Client: The target is a mannose-6-phosphate isomerase-like protein of the cupin superfamily, from Actinomycetes: MSGKYDHLFVTNFKECASDMVYEGDVAGQRLPPNLSEPLAAMRAADVASASTYITTSWVSQIDHEVEWVREHEHIYDEVLMFVGNDPNNQNDLGGEVYMTIEGEKHVFTTTTSVFIPAGTKHCPLGFHKVDRPFLFFAVALSGTGNYMP

The starting design is a 92-residue minibinder: DEFSDRAYKRFKRVVDWIRDRFPDELLLYGYDDSGGEPRLVLLFRINGKYFMYQVSPKGKPSFRQLSKKEFERREDELKKNSDYDLKDFLRR

Predicted complex (target, then binder):
Amino acid sequence: MSGKYDHLFVTNFKECASDMVYEGDVAGQRLPPNLSEPLAAMRAADVASASTYITTSWVSQIDHEVEWVREHEHIYDEVLMFVGNDPNNQNDLGGEVYMTIEGEKHVFTTTTSVFIPAGTKHCPLGFHKVDRPFLFFAVALSGTGNYMP
Amino acid sequence: DEFSDRAYKRFKRVVDWIRDRFPDELLLYGYDDSGGEPRLVLLFRINGKYFMYQVSPKGKPSFRQLSKKEFERREDELKKNSDYDLKDFLRR
Repeated sequence: MSGKYDHLFVTNFKECASDMVYEGDVAGQRLPPNLSEPLAAMRAADVASASTYITTSWVSQIDHEVEWVREHEHIYDEVLMFVGNDPNNQNDLGGEVYMTIEGEKHVFTTTTSVFIPAGTKHCPLGFHKVDRPFLFFAVALSGTGNYMP
Repeated sequence: DEFSDRAYKRFKRVVDWIRDRFPDELLLYGYDDSGGEPRLVLLFRINGKYFMYQVSPKGKPSFRQLSKKEFERREDELKKNSDYDLKDFLRR
């Protein structure tokens, strides 16, 4: 009886940078000093039936501009999430992020999610400054549960 | 040739990725010109799920999961469009 659904849970996130070596340093293999190692929150390698690939990283305080991810595109839809850590002010991110979509730069200081349709060029992505740590998630809607080129 | 270098390069990257990570899984490719615009088509299976990846002549990708029934139908259609040059380009 116990354990029927245990295989659906990921309770010890694993480092996942090796999943992204195919693209070199484009999608987060080159880490700025204020980024944690990416961890796999969900992937088919950990949950065989999973159709999505999700990474998470902490973005820590930094008092100067940092560029993180260079321009690229994917064959699948992607959601990027920037989630503030203040439960009393949930829309305040605690930092200023810039994100480029098809050459157009967007800047935000709030908890934000970005939908990136398949084939859309996106990034550079970086920070003008980060006053307080926040969470980052990348959700690849690949259908395969893999990070794909 | 209707397909750009970008289209072939993008298509080959996905084929190579599947071969590297899933060497024992089903993989089939060819051309499909039945829909007015020709496309490079890749059919593959990963962990019991069936997928189709396509690239337009200009390199625009499309990618989706298929039911087993739809996969088998497209597999039959694709086998009729064997192309030596494409196989040679994609072979290792």

Where does it sit?

Consultant: Mostly on target loops, around Y22, S49, E73 to Y76, G119 and S142 to P149. The binder faces them with its first helix and its strands. Nothing here is measured in a lab: the structures are computed, and each effect is judged from a model's rating of the interface.

Client: Does F51Y/Q65R impair binding?

Consultant: Yes, binding is predicted to be impaired. On strand 3, Y51 keeps the phenylalanine's packing against target G143 and T144 and adds a hydrogen bond to the G143 backbone. However, position 65 loses its faint touch on G143, and binder K49 its hydrogen bond to the target S49 backbone. A new bond need not mean a net gain.

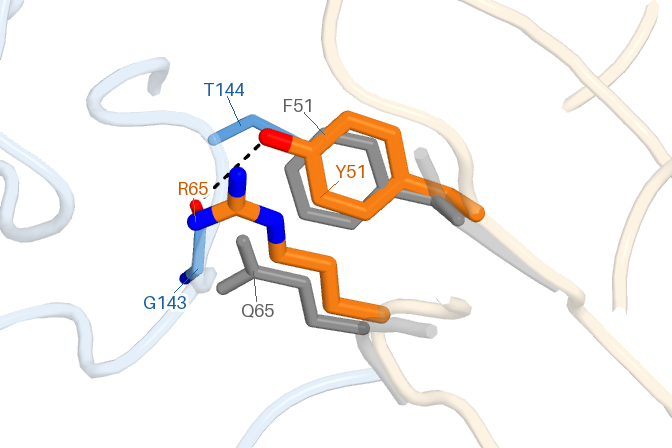
F51Y/Q65R near target G143 and T144, with old side chains gray, new ones orange and target residues blue. These views use one predicted model apiece and draw its polar contacts as dashes; some don't hold up in repeat predictions, and the text doesn't count them.

Client: How does I46V/F51M affect the favourability of binding?

Consultant: It is predicted to go down, and the model cannot place the binder reliably. I46, on strand 2, and F51 both rested on target T144. Shortening one and making the other flexible may leave that loop poorly supported.

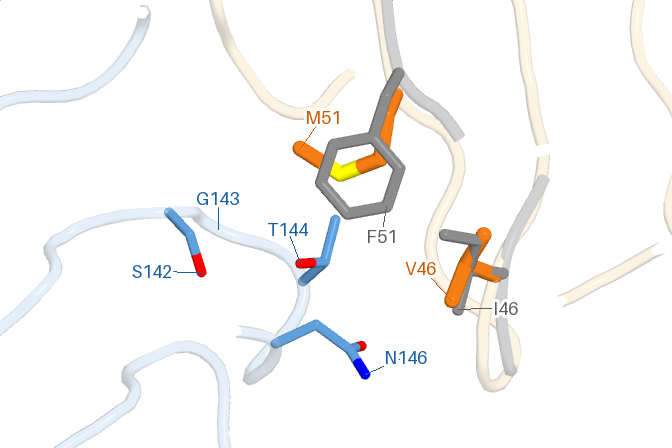
I46V/F51M beside target S142, G143, T144 and N146.

Client: Is the R13W/F51Y variant going to bind worse?

Consultant: Yes, it is expected to. On helix 1, R13 only grazed the target, whereas W13 lies against its Y22, D25 and P149. Y51 again bonds to the G143 backbone. These added contacts don't explain the drop. Tyrosine 51 is common to this trial and the first, but is not tested alone.

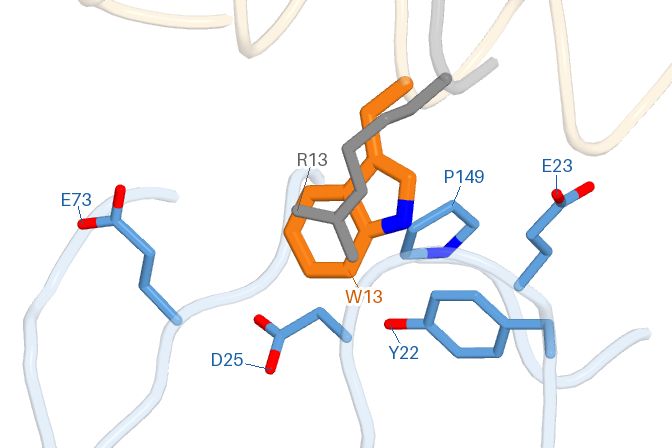
R13W among target Y22, E23, D25 and P149.

Client: Following F22R/F51H/F63V, how does the binder compare with the best design so far?

Consultant: It is predicted to bind worse, with no dependable pose. The loop residue F22 touched target N146, F51 covered G143 and T144, and F63 on strand 4 met I75, S142 and M148. Trading those rings for polar or smaller side chains probably strips away too much nonpolar surface.

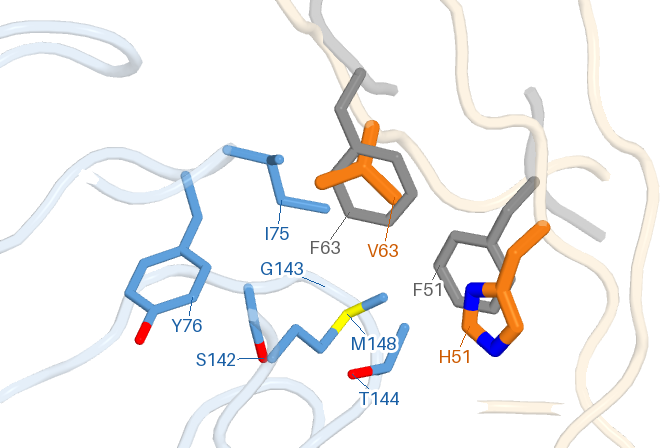
F51H and F63V near target I75, S142, G143, T144 and M148.

Client: Does R21K/F63Y impair binding?

Consultant: No, it improves predicted binding. Y63 keeps the old ring's contacts, reaches target Y76 and hydrogen-bonds to the S142 backbone, so the hydroxyl finds a partner without sacrificing packing. On helix 1, K21 settles against target Y22, where arginine only brushed S18 and D19. Either substitution could be responsible, and both carry forward.

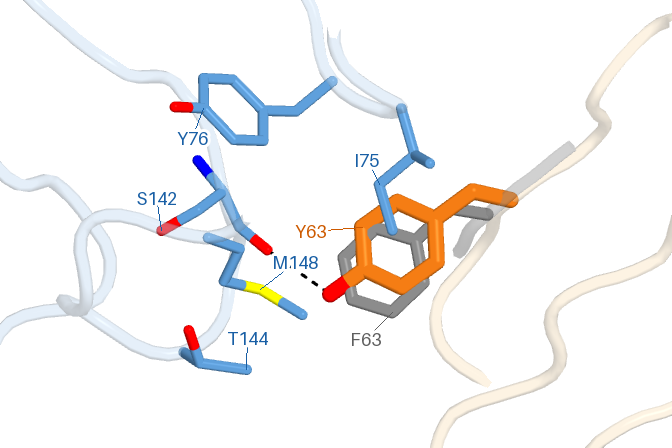
F63Y with target I75, Y76, S142 and M148.

Client: What does R10Y/R13M do to the favourability of binding?

Consultant: The prediction is that it falls. Y10, on helix 1, still leans on target E73 but cannot make arginine's salt bridge. M13 retains contact with P149 while giving up a hydrogen bond to the Y22 backbone. Losing these polar links plausibly outweighs binder W17's new bond to the target Y147 backbone.

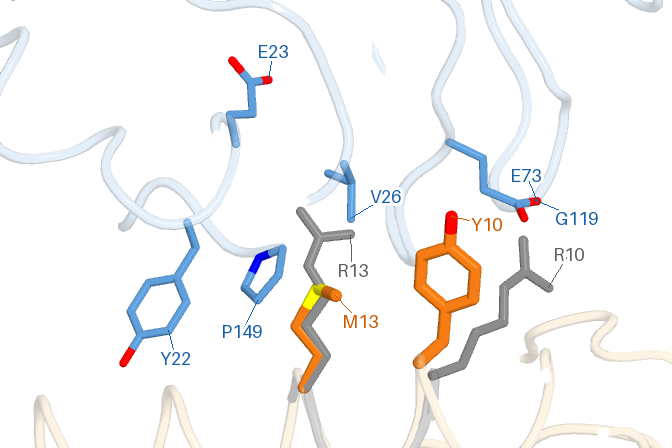
R10Y/R13M near target Y22, E73 and P149.

Client: Will the F51M/Y53F/Y63R variant bind worse?

Consultant: Yes, far worse in the model, which finds no convincing placement. F51 covered target G143 and T144, Y53 on strand 3 touched I75, and Y63 both packed and hydrogen-bonded. Arginine is probably a poor fit beside nonpolar I75 and M148, though the substitutions cannot be separated.

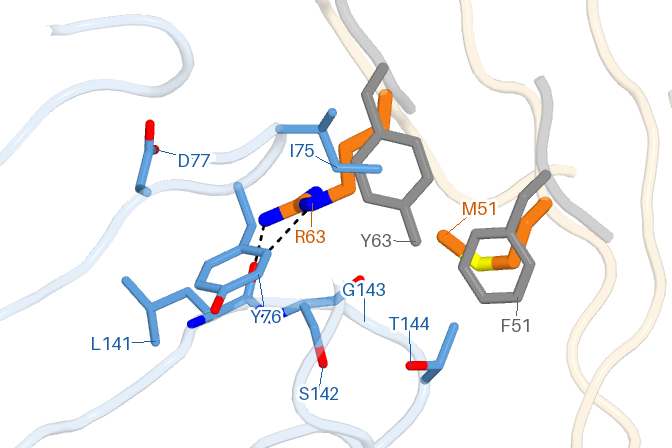
F51M and Y63R near target I75, Y76, S142, G143 and T144.

Client: After W17F/L90M, how does it compare with the best design so far?

Consultant: It is predicted to bind comparably, so neither is kept. On helix 1, F17 holds tryptophan's contacts with target Y22, M148 and P149, exchanging N146 for Y147. Binder I18 gains M148, while R6 loses its salt bridge to target E73. Position 90, on helix 3, makes no lasting contact either way. A smaller ring seems sufficient at 17.

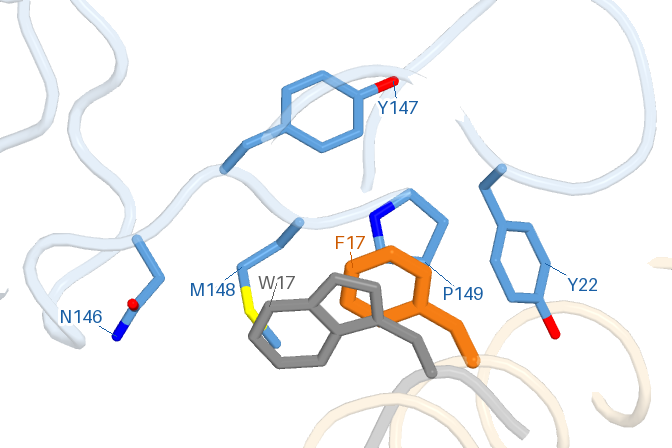
W17F among target Y22, N146, Y147, M148 and P149.

Client: Does W17V/F44E/F51K impair binding?

Consultant: Yes, predicted binding is greatly impaired, and the pose becomes uncertain. W17 and F44, the latter on strand 2, both lay against target M148, and F51 against G143 and T144. Valine has much less reach, and burying charges where rings sat is likely to be costly.

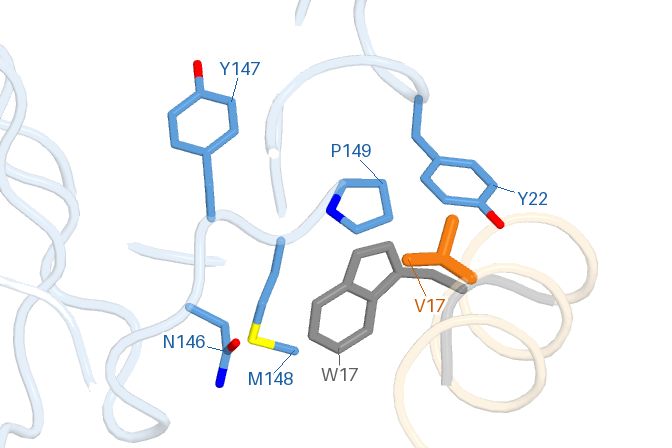
W17V laid onto the earlier design's pose, near target Y22, M148 and P149.

Client: How is the favourability of binding affected by D20E/K49A/F51M?

Consultant: It goes down in the prediction. On helix 1, E20 loses aspartate's hydrogen bond and packing with target Y22. On strand 3, A49 cannot make lysine's bond to the S49 backbone, and M51 merely skims S142 to T144. New hydrogen bonds from binder R13 and N47 apparently fail to compensate.

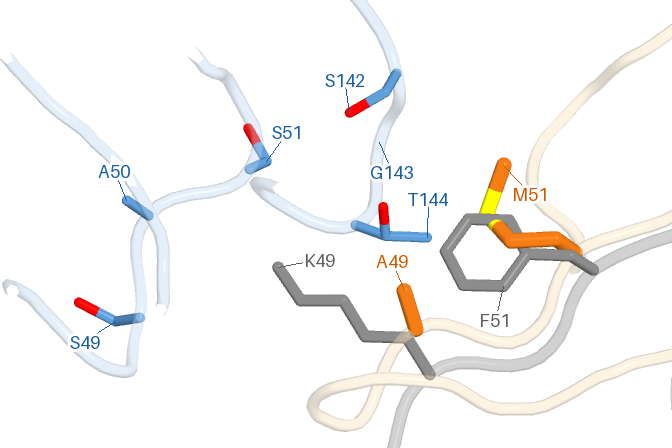
K49A and F51M near target S49, S142, G143 and T144.

Client: Is R13I/W17F/F51L going to bind worse?

Consultant: No, it is expected to bind better, and all three carry forward. I13 trades arginine's backbone hydrogen bond for packing on target Y22, and still touches P149. F17 lies along Y147 to P149, while L51 keeps T144 but loses G143. Binder R10 gains a bond to the P149 backbone and I18 reaches M148, although D20 lets go of Y22. Since W17F made little difference earlier, I13 may be helping, but nothing isolates it.

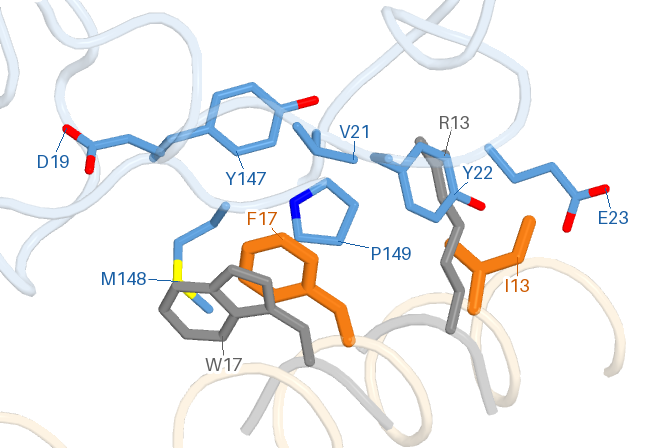
R13I and W17F beside target Y22, Y147, M148 and P149.

Client: Following F44L/Y53L, how does it compare with the best design so far?

Consultant: Its modelled binding is worse. L44 hardly reaches target M148, which phenylalanine packed against, and binder I46 loses M148 too. L53 still touches I75, as tyrosine did. Thinner packing around the methionine is a plausible cause, suggesting that being nonpolar is not enough at 44.

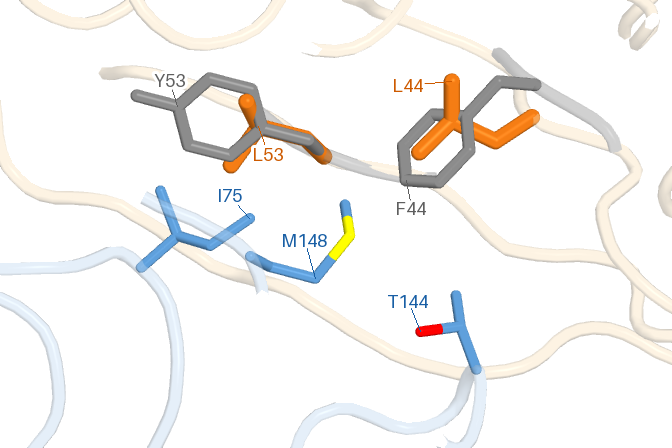
F44L/Y53L near target I75, T144 and M148.

Client: Does L51F/E72K impair binding?

Consultant: No, predicted binding improves, and both are kept. The restored F51 covers target G143 as well as T144, and binder K49 regains its bond to the S49 backbone. A flat ring can lie close against glycine, which has no side chain. Position 72, on helix 2, has no steady contact before or after, so F51 is the likelier cause, though the charge reversal could contribute.

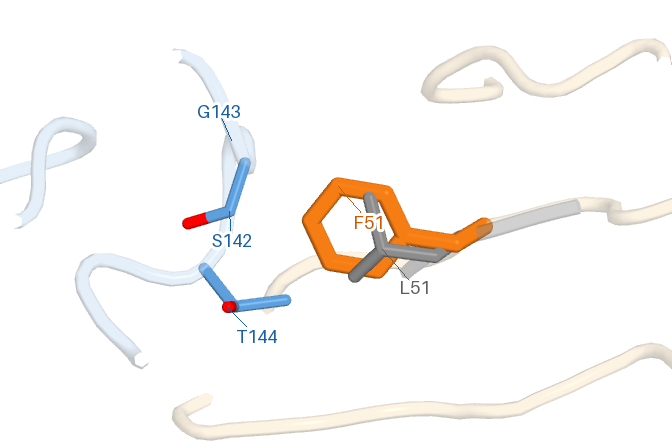
L51F against target S142, G143 and T144.

Client: How does I13R/R19K affect the favourability of binding?

Consultant: It is predicted to decline. R13 keeps isoleucine's contact with target P149 and adds a salt bridge to E73, but binder R10 loses its packing on E73 and its bond to the P149 backbone. The neighbouring arginines may get in each other's way. Position 19, on helix 1, stays out of the interface.

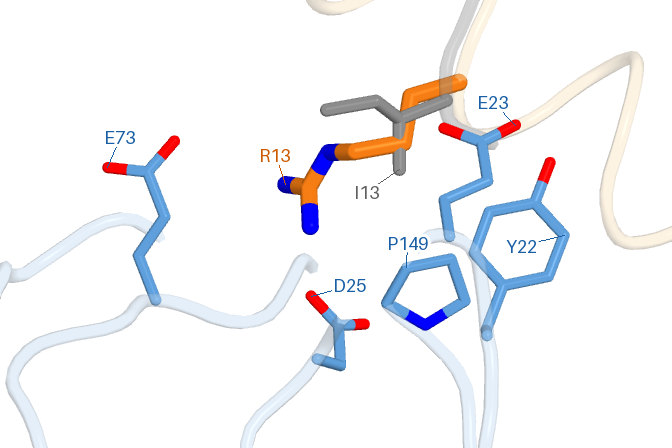
I13R near target Y22, E73 and P149.

Client: Will L28V/D76K bind worse?

Consultant: No, about equally by prediction, and neither is adopted. Position 28 on strand 1 and position 76 on helix 2 make no sustained target contact before or after, which fits the lack of effect.

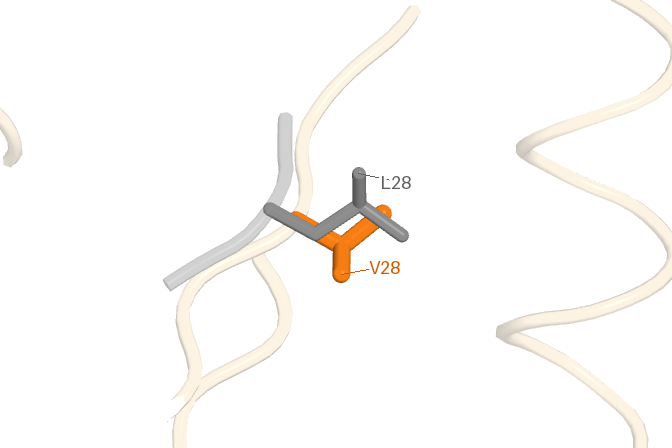
L28V, with no target residue close enough to be drawn.

Client: With R10K/I13R, how does it compare with the best design so far?

Consultant: It is computed to bind worse. K10 preserves the salt bridge to target E73, but loses arginine's packing there and its bond to the P149 backbone. R13 touches P149, as isoleucine did. Lysine supplies charge without arginine's broad hydrogen-bonding tip, which may matter, although I13R also features in an earlier setback.

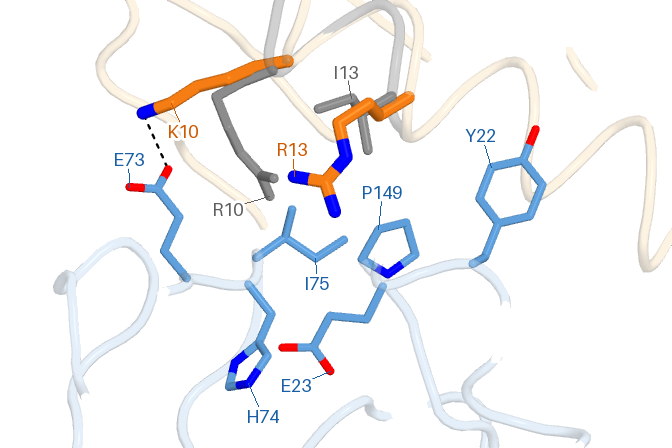
R10K/I13R near target Y22, E73, I75 and P149.

Client: Does D33Y/N81S impair binding?

Consultant: No, predicted binding is left intact but no better, so neither is kept. Position 33, in a loop, and position 81, on helix 2, have no regular contact with the target in either form.

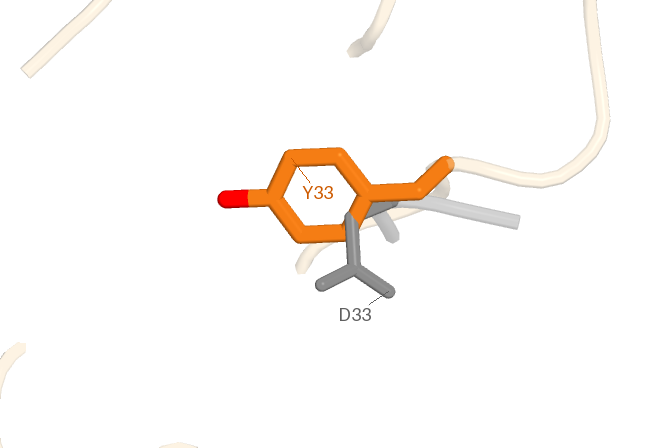
D33Y, with no target residue near enough to be shown.

Client: Which design is best overall?

Consultant: The one from the L51F/E72K trial: DEFSDRAYKRFKIVVDFIRDKFPDELLLYGYDDSGGEPRLVLLFRINGKYFMYQVSPKGKPSYRQLSKKEFKRREDELKKNSDYDLKDFLRR

It differs from the start by R13I/W17F/R21K/F63Y/E72K, with F51 back in place. Its predicted binding is far better than the start's, and the model is confident in its interface.

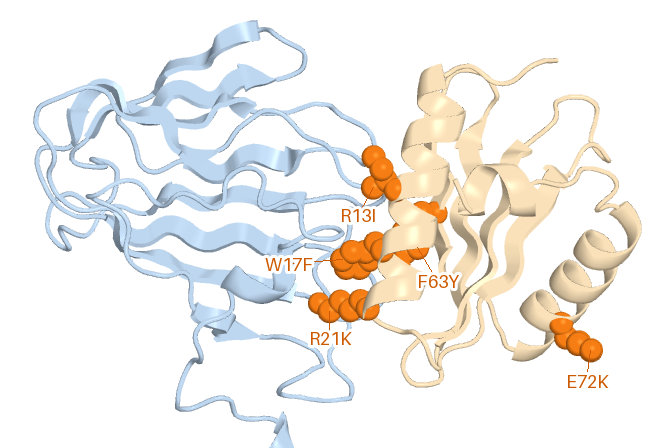
The whole final complex, with the target pale blue, the binder pale orange and side chains that differ from the start as orange spheres.

Client: So what does this target want from a binder?

Consultant: The predictions favor a largely aromatic face with polar links around it. On helix 1, that means isoleucine at 13 against target P149, a ring at 17 against Y22, M148 and P149, and nonpolar V14 and I18 against I75 and M148. Arginine at 10 joins target E73 to the P149 backbone, and R6 and K21 form salt bridges with E73 and D19.

On the strands, they favor phenylalanine at 44 against target M148, I46 against T144, and phenylalanine at 51 over G143 and T144, with K49 bonding to the S49 backbone. Y53 and Y63 cover I75, and Y63 also bonds to the S142 backbone.

They argue against putting small or charged side chains in place of the rings at 17, 44, 51 and 63, replacing R10, or returning arginine to 13. Substitutions away from the interface mostly seem to matter little. Because every trial combines substitutions, these preferences for individual positions remain inferences.